Client: My target is the nucleoid-associated protein SAMN04488027_10875 from Psychroflexus: MFGDMMGMMNKIKETQAKVEETKKRLETVTLLEKSNDELLTVKITANREIKSIEIDDELLQDKEQLEDYLILTINKAIKKAGEVNEAEISAVAKDGLPDIPGLTS

My starting antibody Fv is: VH: DVQLKQSGPGLVQPSQSLSITCTVSGFSLTDYNVHWVRQSPGKGLEWLGVILIGGKTKYNAAFISRLTISKDNSKSQVFFKMNSLQANDTGIYYCGRNKHDVGLDYWGQGTSVTVSS VL: DIQMTQTTSSLSASLGDRVTISCRASQDVVIYLNWYQQKPDGTVKLLIYYLNKLHSGVPSRFSGSGSGTDYSLTISNLEQEDIATYFCQQDYLYPWTFGGGTKLEIK

Co-folded model of the target and the binder:
């Protein structure tokens, strides 16, 4: 009983440290989201920080078209970055926790 | 029913040109990019280039001087032309379709190319 | 260019086995990692895209995972039809690059 609780507490502490390490790594993990024709490329971190936007000169001809491309591609980039962030954190957290009845992911 | 059907020569003389037509069905070339990949005994699978839905192309730097990819959207055909073939260009050449970062979800059957005299 | 390395060129396993095929990237490709199956007749099919998403029609016994620059394809409950060569491929940056392949054989 006591040894099992000490083992569980140590595992929780190790998991918390891994989660914090993962959060730091995700600040430097980058995704590249592109429009289908690749005229627009958005580079974003897994912590949702946009690092660069590359725009093909063709898109500079029509302001409204450029705005539509930006909205679509940036929102898609933010969604993907969030999915990566949540999946990475959740995987590390779940791997370190014992199965406990009633615990949800 | 998505298909990419390839035509082209089986045997090519050194220094000649290779031309392959990839005829697609079940999707539109205005909705999907088409990539070209070859498989050779010495180098395995190599990405050669892409023609994007808007018609722009991107090429592997190792091939850019001798490779041209073009398409006719109304005929559902993508054209691959590579000049100045040598023995190490022997291999199987594939076209494959792509949308975004989904990779190549459907491949052509491959065109076996042998470069010999 | 991003190098993709599959150090195991050939792998033998029994029907029903759980098989893991490994792939290493020379830099982090995050979720931009795909797996293809090439049958002996040369036909190629996409199995896994986006690191761990099953392509339409792919049996659920296939799964993909990754951590850092190390990526894996797992086949649970190996079947006769799984005899093939498996390639990892990154589509993070051009030029797209492939691993050397892992040929899977049934004992």
């Amino acid at each position: 009983m006591f040894g099992d609780m000490m083992g569980m507490m140590n595992k929780i502490k190790e998991t918390q440290a891994k989660v914090e390490e993962t959060k730091k790594r995700l600040e430097t993990v980058t995704l590249l989201e592109k429009s289908n024709d690749e005229l627009l490329t958005v580079k974003i971190t897994a912590n949702r920080e946009i690092k660069s936007i590359e725009i093909d000169d063709e898109l500079l001809q029509d302001k409204e078209q450029l705005e539509d491309y930006l909205i679509l591609t940036i929102n898609k980039a933010i969604k993907k970055a969030g999915e990566v962030n949540e999946a990475e954190i959740s995987a590390v957290a779940k791997d370190g926790l014992p199965d406990i009845p009633g615990l949800t992911s | 029913d998505v298909q990419l059907k390839q035509s082209g020569p089986g045997l090519v003389q050194p220094s000649q040109s290779l031309s392959i037509t990839c005829t697609v069905s079940g999707f539109s070339l205005t909705d999907y990019n088409v990539h070209w990949v070859r498989q050779s005994p010495g180098k395995g699978l190599e990405w050669l280039g892409v023609i994007l839905i808007g018609g722009k192309t991107k090429y592997n730097a190792a091939f850019i001087s001798r490779l041209t990819i073009s398409k006719d959207n109304s005929k559902s055909q993508v054209f691959f032309k590579m000049n100045s073939l040598q023995a190490n260009d022997t291999g199987i050449y594939y076209c494959g379709r792509n949308k975004h970062d989904v990779g190549l979800d459907y491949w052509g059957q491959g065109t076996s190319v042998t470069v010999s005299s | 260019d991003i190098q993709m390395t599959q150090t195991t060129s050939s792998l033998s396993a029994s029907l029903g086995d759980r098989v893991t095929i490994s792939c290493r990237a020379s830099q982090d490709v995050v979720i931009y990692l795909n797996w293809y199956q090439q049958k002996p007749d040369g036909t190629v099919k996409l199995l896994i895209y986006y690191l761990n998403k099953l392509h339409s029609g792919v049996p659920s016994r296939f799964s993909g995972s990754g951590s850092g620059t190390d990526y894996s394809l797992t086949i649970s409950n190996l079947e006769q039809e799984d005899i093939a060569t498996y390639f990892c491929q990154q589509d993070y940056l051009y030029p797209w690059t492939f691993g050397g392949g892992t040929k899977l054989e049934i004992k």

How does it sit?

Consultant: All structures and outcomes here are computed, with nothing measured. Numbering is sequential along each chain.

The heavy chain grips the target's Asn36–Leu39 loop: Asn33 and His100 hydrogen-bond to Asn36, Leu52 rests against Glu38, and Lys58 pairs with that glutamate. On the light chain, Tyr32 and Tyr92 bind the target's Thr30–Leu32 strand, Tyr94 bonds to Glu38, and Tyr50 leans on helical Lys80. Each trial modifies the best design so far, the template.

Client: Are heavy-chain L52E and I53Q bad news for binding?

Consultant: Yes, predicted binding suffers greatly, and no reliable pose emerges. Leu52 and Ile53 cover the target's Asn36–Glu38 stretch. Glutamate probably repels this acidic loop, though losing hydrophobic cover could also matter.

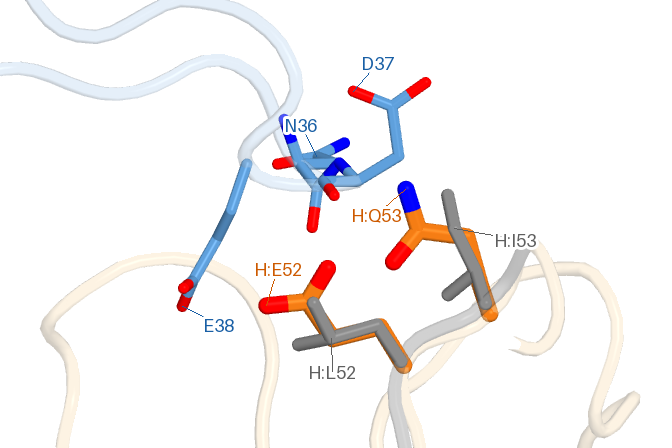
Heavy-chain L52E and I53Q on the template's pose near target Asn36, Asp37 and Glu38, with old side chains gray, new ones orange and target residues blue. Throughout, dashed lines are the polar contacts of just the one model drawn; a bond that most other predictions lack is treated as absent in the text.

Client: Is it correct that heavy-chain K99Q outperforms the template?

Consultant: Correct, as modelled, and it becomes the template. Lys99 lies against target Asn36, whereas glutamine only grazes it, and heavy-chain His100 loses a hydrogen bond there. Those contacts don't explain the gain.

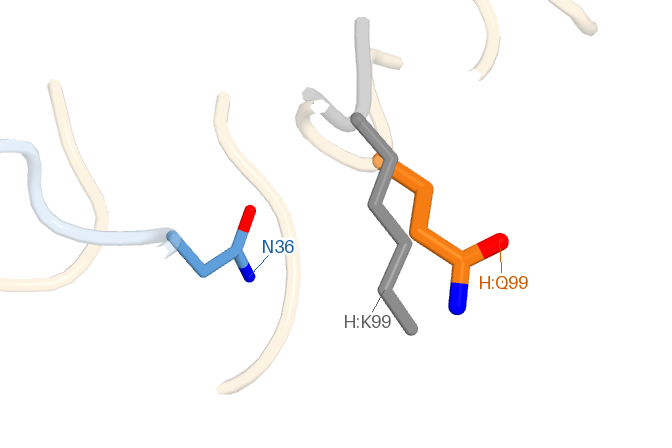
Heavy-chain K99Q beside target Asn36.

Client: Tell me whether heavy-chain L52F and D101V, with light-chain Y32F, leave binding better or worse.

Consultant: Worse, by prediction. The changes remove Asp101's salt bridge to target Lys76 and Tyr32's hydrogen bonds to the strand. The antibody shifts, putting Phe52 on target Glu64, and Val101 and Phe32 on Ile71 and Leu72. Greasier side chains apparently compensate poorly for those polar anchors.

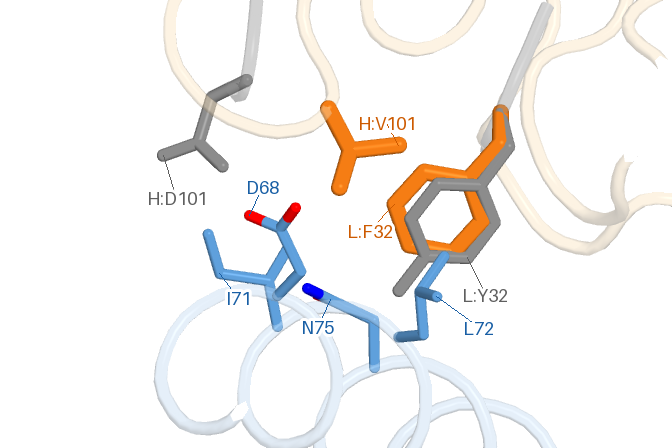
Light-chain Y32F and heavy-chain D101V near target Asp68, Ile71, Leu72 and Asn75, with the old binder laid onto the new pose.

Client: Would light-chain V30N, Y92S and Y94F help or hurt?

Consultant: Hurt badly, with no dependable pose predicted. Val30 touches the target's hydrophobic Val29, Leu31 and Val84; Tyr92 bonds to Thr30, and Tyr94 to Glu38. Added polarity, a lost ring and a missing hydroxyl could each contribute.

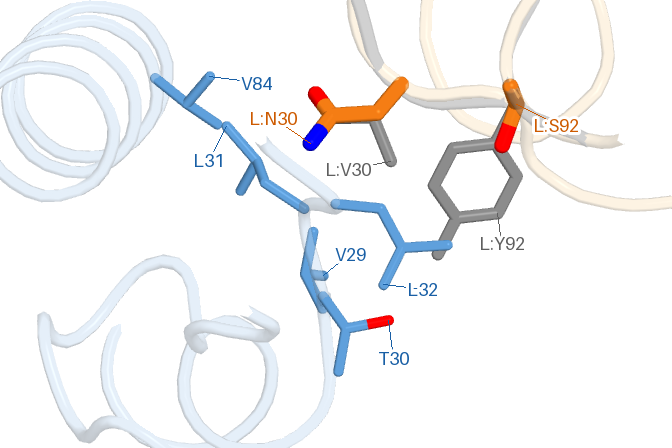
Light-chain V30N and Y92S on the template's pose near target Val29–Leu32 and Val84.

Client: Are heavy-chain N33W and light-chain Y32T and Y92F bad news?

Consultant: Yes, modelled binding falls steeply, without a settled pose. Asn33, Tyr32 and Tyr92 all hydrogen-bond to target backbone, at Asn36, Leu32 and Thr30 respectively. Tryptophan may be too bulky, threonine too short, and phenylalanine lacks the hydroxyl.

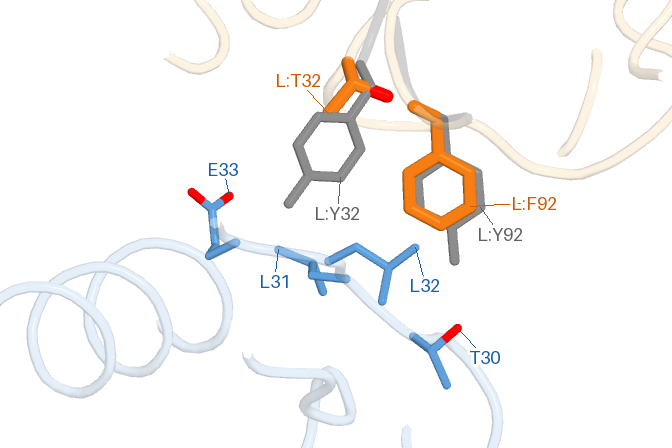
Light-chain Y92F and Y32T on the template's pose near target Thr30–Glu33.

Client: Is it correct that heavy-chain H100K with light-chain V29I beats the template?

Consultant: Correct, predicted binding improves, and both carry forward. In CDR-H3, histidine's bonds to target Lys34, Asn36 and Lys76 give way to a lysine salt bridge with Glu33, despite Lys76 nearby. Heavy-chain Asp101 also pairs with target Lys80, and light-chain Asp28 with Arg25. Better charge matching may explain it, but Ile29, though making no lasting contact, could contribute indirectly.

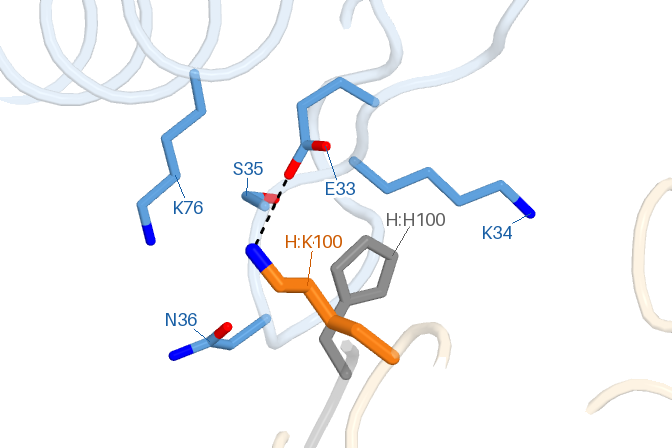
Heavy-chain H100K near target Glu33–Asn36 and Lys76.

Client: Tell me whether heavy-chain G54R makes binding better or worse.

Consultant: Neither; computed binding is about equal, so the template stays. Glycine only brushes target Asp37, while arginine reaches Leu39 and pairs with Asp37 and Glu58. However, heavy-chain Lys56 loses its own bridge to Glu58, possibly cancelling the benefit.

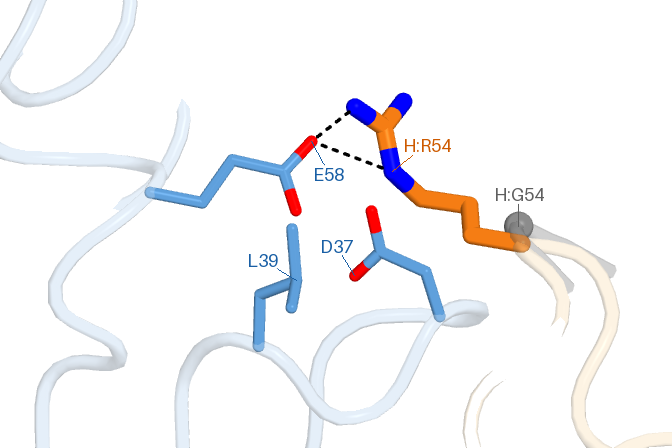
Heavy-chain G54R near target Asp37, Leu39 and Glu58.

Client: Would heavy-chain L52K with light-chain D28E help or hurt?

Consultant: Hurt considerably, the prediction says. Glu28 preserves the salt bridge to target Arg25. Lys52 adds a bridge to target Glu38, but heavy-chain Lys58 loses its own. The lysines may compete for that carboxylate, sacrificing leucine for nothing, although neither change is isolated.

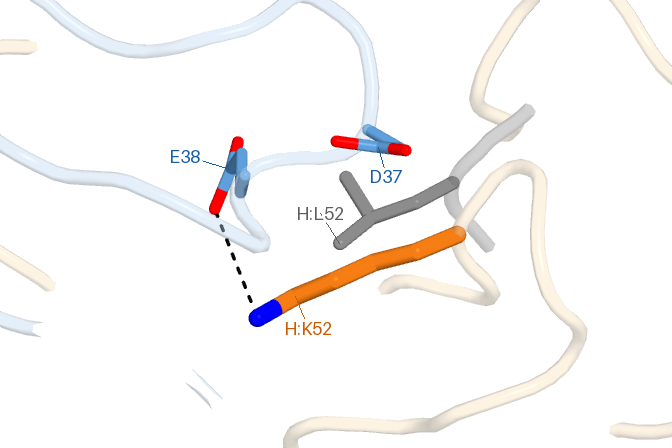
Heavy-chain L52K beside target Asp37 and Glu38.

Client: Is light-chain Y32H bad news?

Consultant: Yes, expected binding drops sharply. Histidine still touches target Leu31 but loses tyrosine's hydrogen bonds to Lys80 and the Leu32 backbone, presumably through shorter reach. Heavy-chain Lys56 and Lys100 also lose salt bridges, and new bonds to target Asn36 apparently don't compensate.

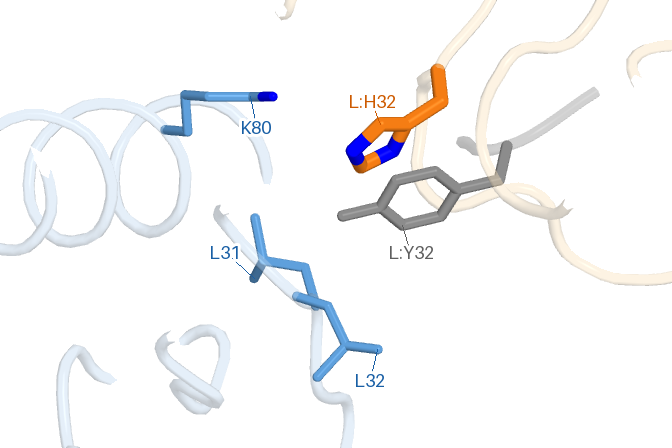
Light-chain Y32H near target Leu31, Leu32 and Lys80.

Client: Is it correct that light-chain V30I outperforms the template?

Consultant: Incorrect; it underperforms in the prediction. Both side chains in this CDR-L1 position contact target Val29 and Leu31, so the contacts offer no explanation. Perhaps the extra carbon fits awkwardly.

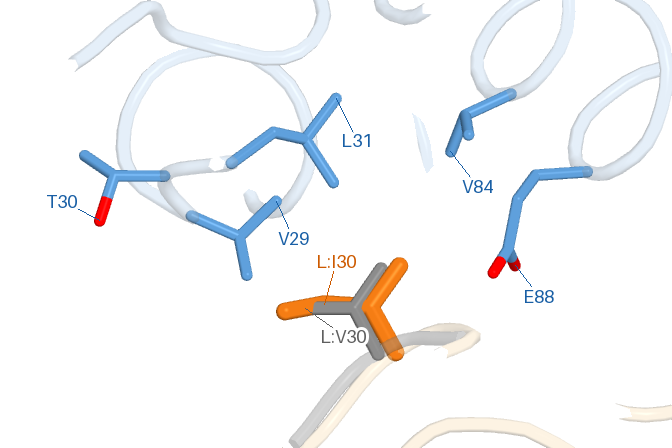
Light-chain V30I near target Val29–Leu31, Val84 and Glu88.

Client: Tell me whether light-chain Y50R leaves binding better or worse.

Consultant: Worse, as computed. Tyrosine lies along target Lys80, while arginine holds no stable contact. A positive charge probably makes a poor neighbor for that lysine.

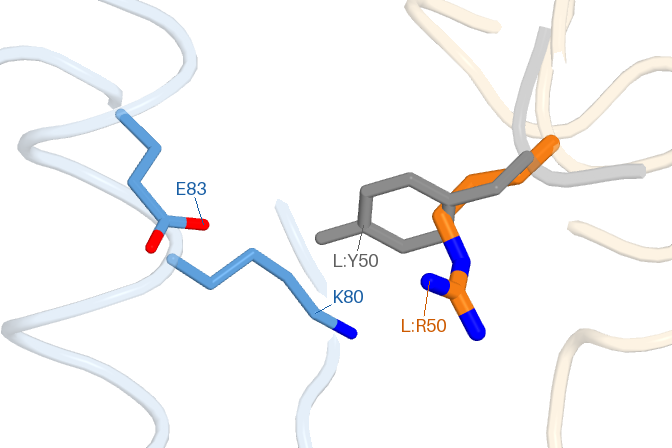
Light-chain Y50R near target Lys80 and Glu83.

Client: Would heavy-chain L52R with light-chain Y32H help or hurt?

Consultant: Hurt severely, with no trustworthy pose predicted. Leucine's contact with target Glu38 and tyrosine's hydrogen bonds are both given up. Y32H alone is already costly on this template, so arginine's share is unclear.

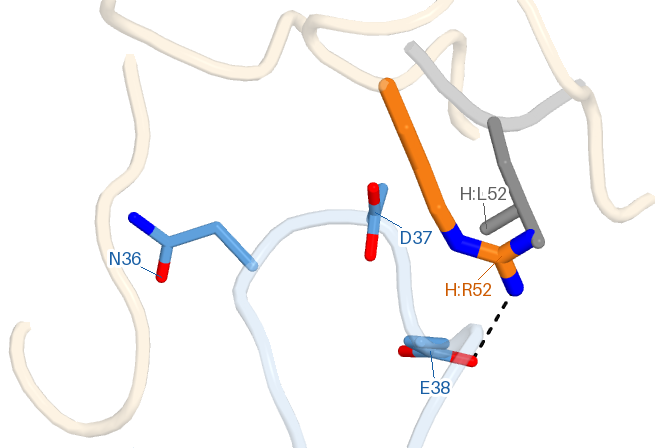
Heavy-chain L52R on the template's pose near target Asn36–Glu38.

Client: Is light-chain Y50D bad news?

Consultant: No, the prediction is about neutral, and the template stays. Aspartate swaps ring packing for a salt bridge with target Lys80, while heavy-chain Lys56 and Lys100 lose theirs. Unlike arginine, either a ring or an acid seems to suit Lys80.

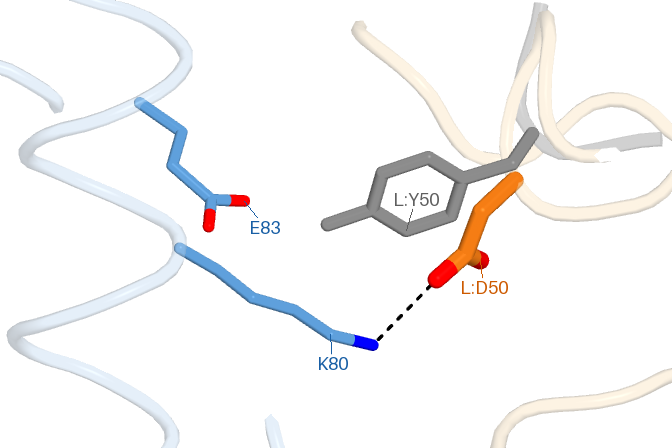
Light-chain Y50D near target Lys80 and Glu83.

Client: Is it correct that heavy-chain G54R and N98L, with light-chain Y32H, outperform the template?

Consultant: Correct, modelled binding rises, and this becomes the template. Arg54 again pairs with target Asp37 and Glu58, and now bonds to Tyr69 too. His32 again forfeits tyrosine's bonds, while heavy-chain Asp31 and Asn33 gain bonds to target Asn36. This time heavy-chain Lys100 keeps its bridge to target Glu33.

Alone, G54R is neutral and Y32H harmful, and position 98 has no persistent target contact before or after. Leucine might reshape CDR-H3, or the changes may cooperate; none earns individual credit.

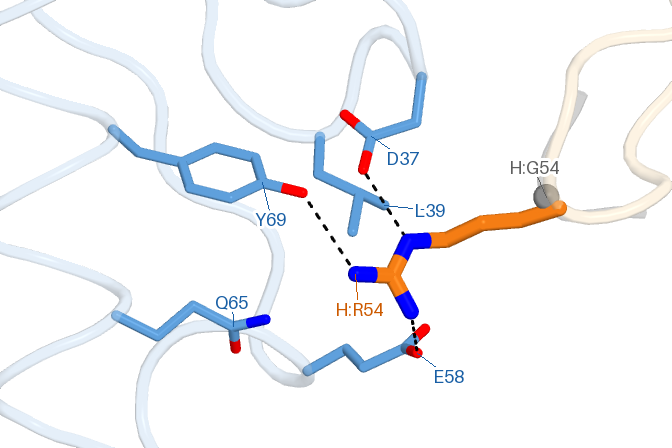
Heavy-chain G54R near target Asp37, Leu39, Glu58, Gln65 and Tyr69.

Client: Tell me whether heavy-chain N33G and L52R leave binding better or worse.

Consultant: Far worse, with no convincing pose predicted. Glycine removes Asn33's bonds to target Asn36, and arginine replaces the leucine against Glu38, plausibly loosening the grip on that whole loop.

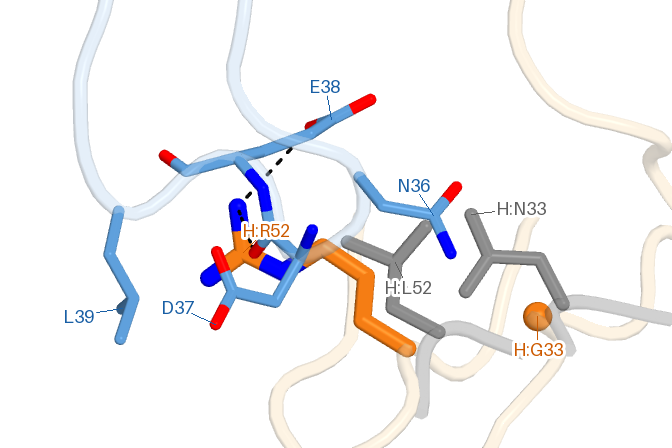
Heavy-chain L52R and N33G on the template's pose near target Asn36–Leu39.

Client: Which design comes out best overall?

Consultant: The one carrying heavy-chain G54R, N98L, K99Q and H100K with light-chain V29I and Y32H. It has a confidently modelled interface and far better predicted binding than the start.

Its sequence is: VH: DVQLKQSGPGLVQPSQSLSITCTVSGFSLTDYNVHWVRQSPGKGLEWLGVILIRGKTKYNAAFISRLTISKDNSKSQVFFKMNSLQANDTGIYYCGRLQKDVGLDYWGQGTSVTVSS VL: DIQMTQTTSSLSASLGDRVTISCRASQDIVIHLNWYQQKPDGTVKLLIYYLNKLHSGVPSRFSGSGSGTDYSLTISNLEQEDIATYFCQQDYLYPWTFGGGTKLEIK

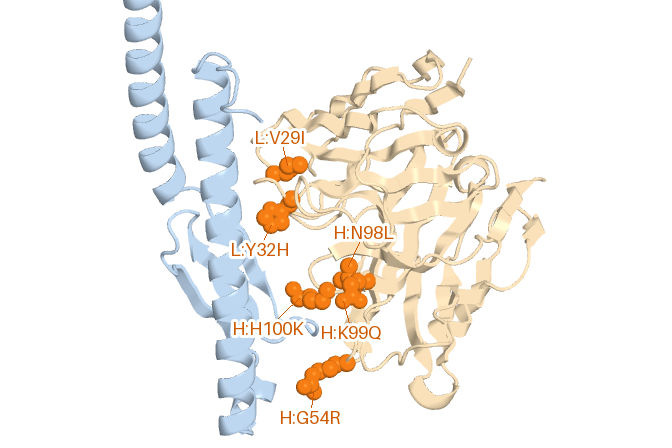
The final complex, with the target pale blue, the binder pale orange and changed side chains as orange spheres.

Client: So what does this target want?

Consultant: At its acidic loop, the predictions favor heavy-chain Asn33 bonding to Asn36, and hydrophobic Leu52 and Ile53 covering Glu38 and Asp37. They favor heavy-chain charges with their own partners: Arg54 with target Asp37 and Glu58, Lys58 with Glu38, Lys100 with Glu33, and Asp101 with Lys76 and Lys80. Neutral glutamine beats lysine at heavy-chain 99.

On the light chain, they favor compact Val30 against target Val29, tyrosines at 92 and 94 for Thr30 and Glu38, and tyrosine or aspartate at 50 for Lys80. Position 32 suits a ring against target Leu31, with histidine succeeding only alongside heavy-chain Arg54 and Leu98.

They argue against enlarging light-chain Val30, putting arginine at light-chain 50, or stripping several hydrogen-bonding groups at once. Every variant replacing heavy-chain Leu52 also fares worse, though always alongside other changes.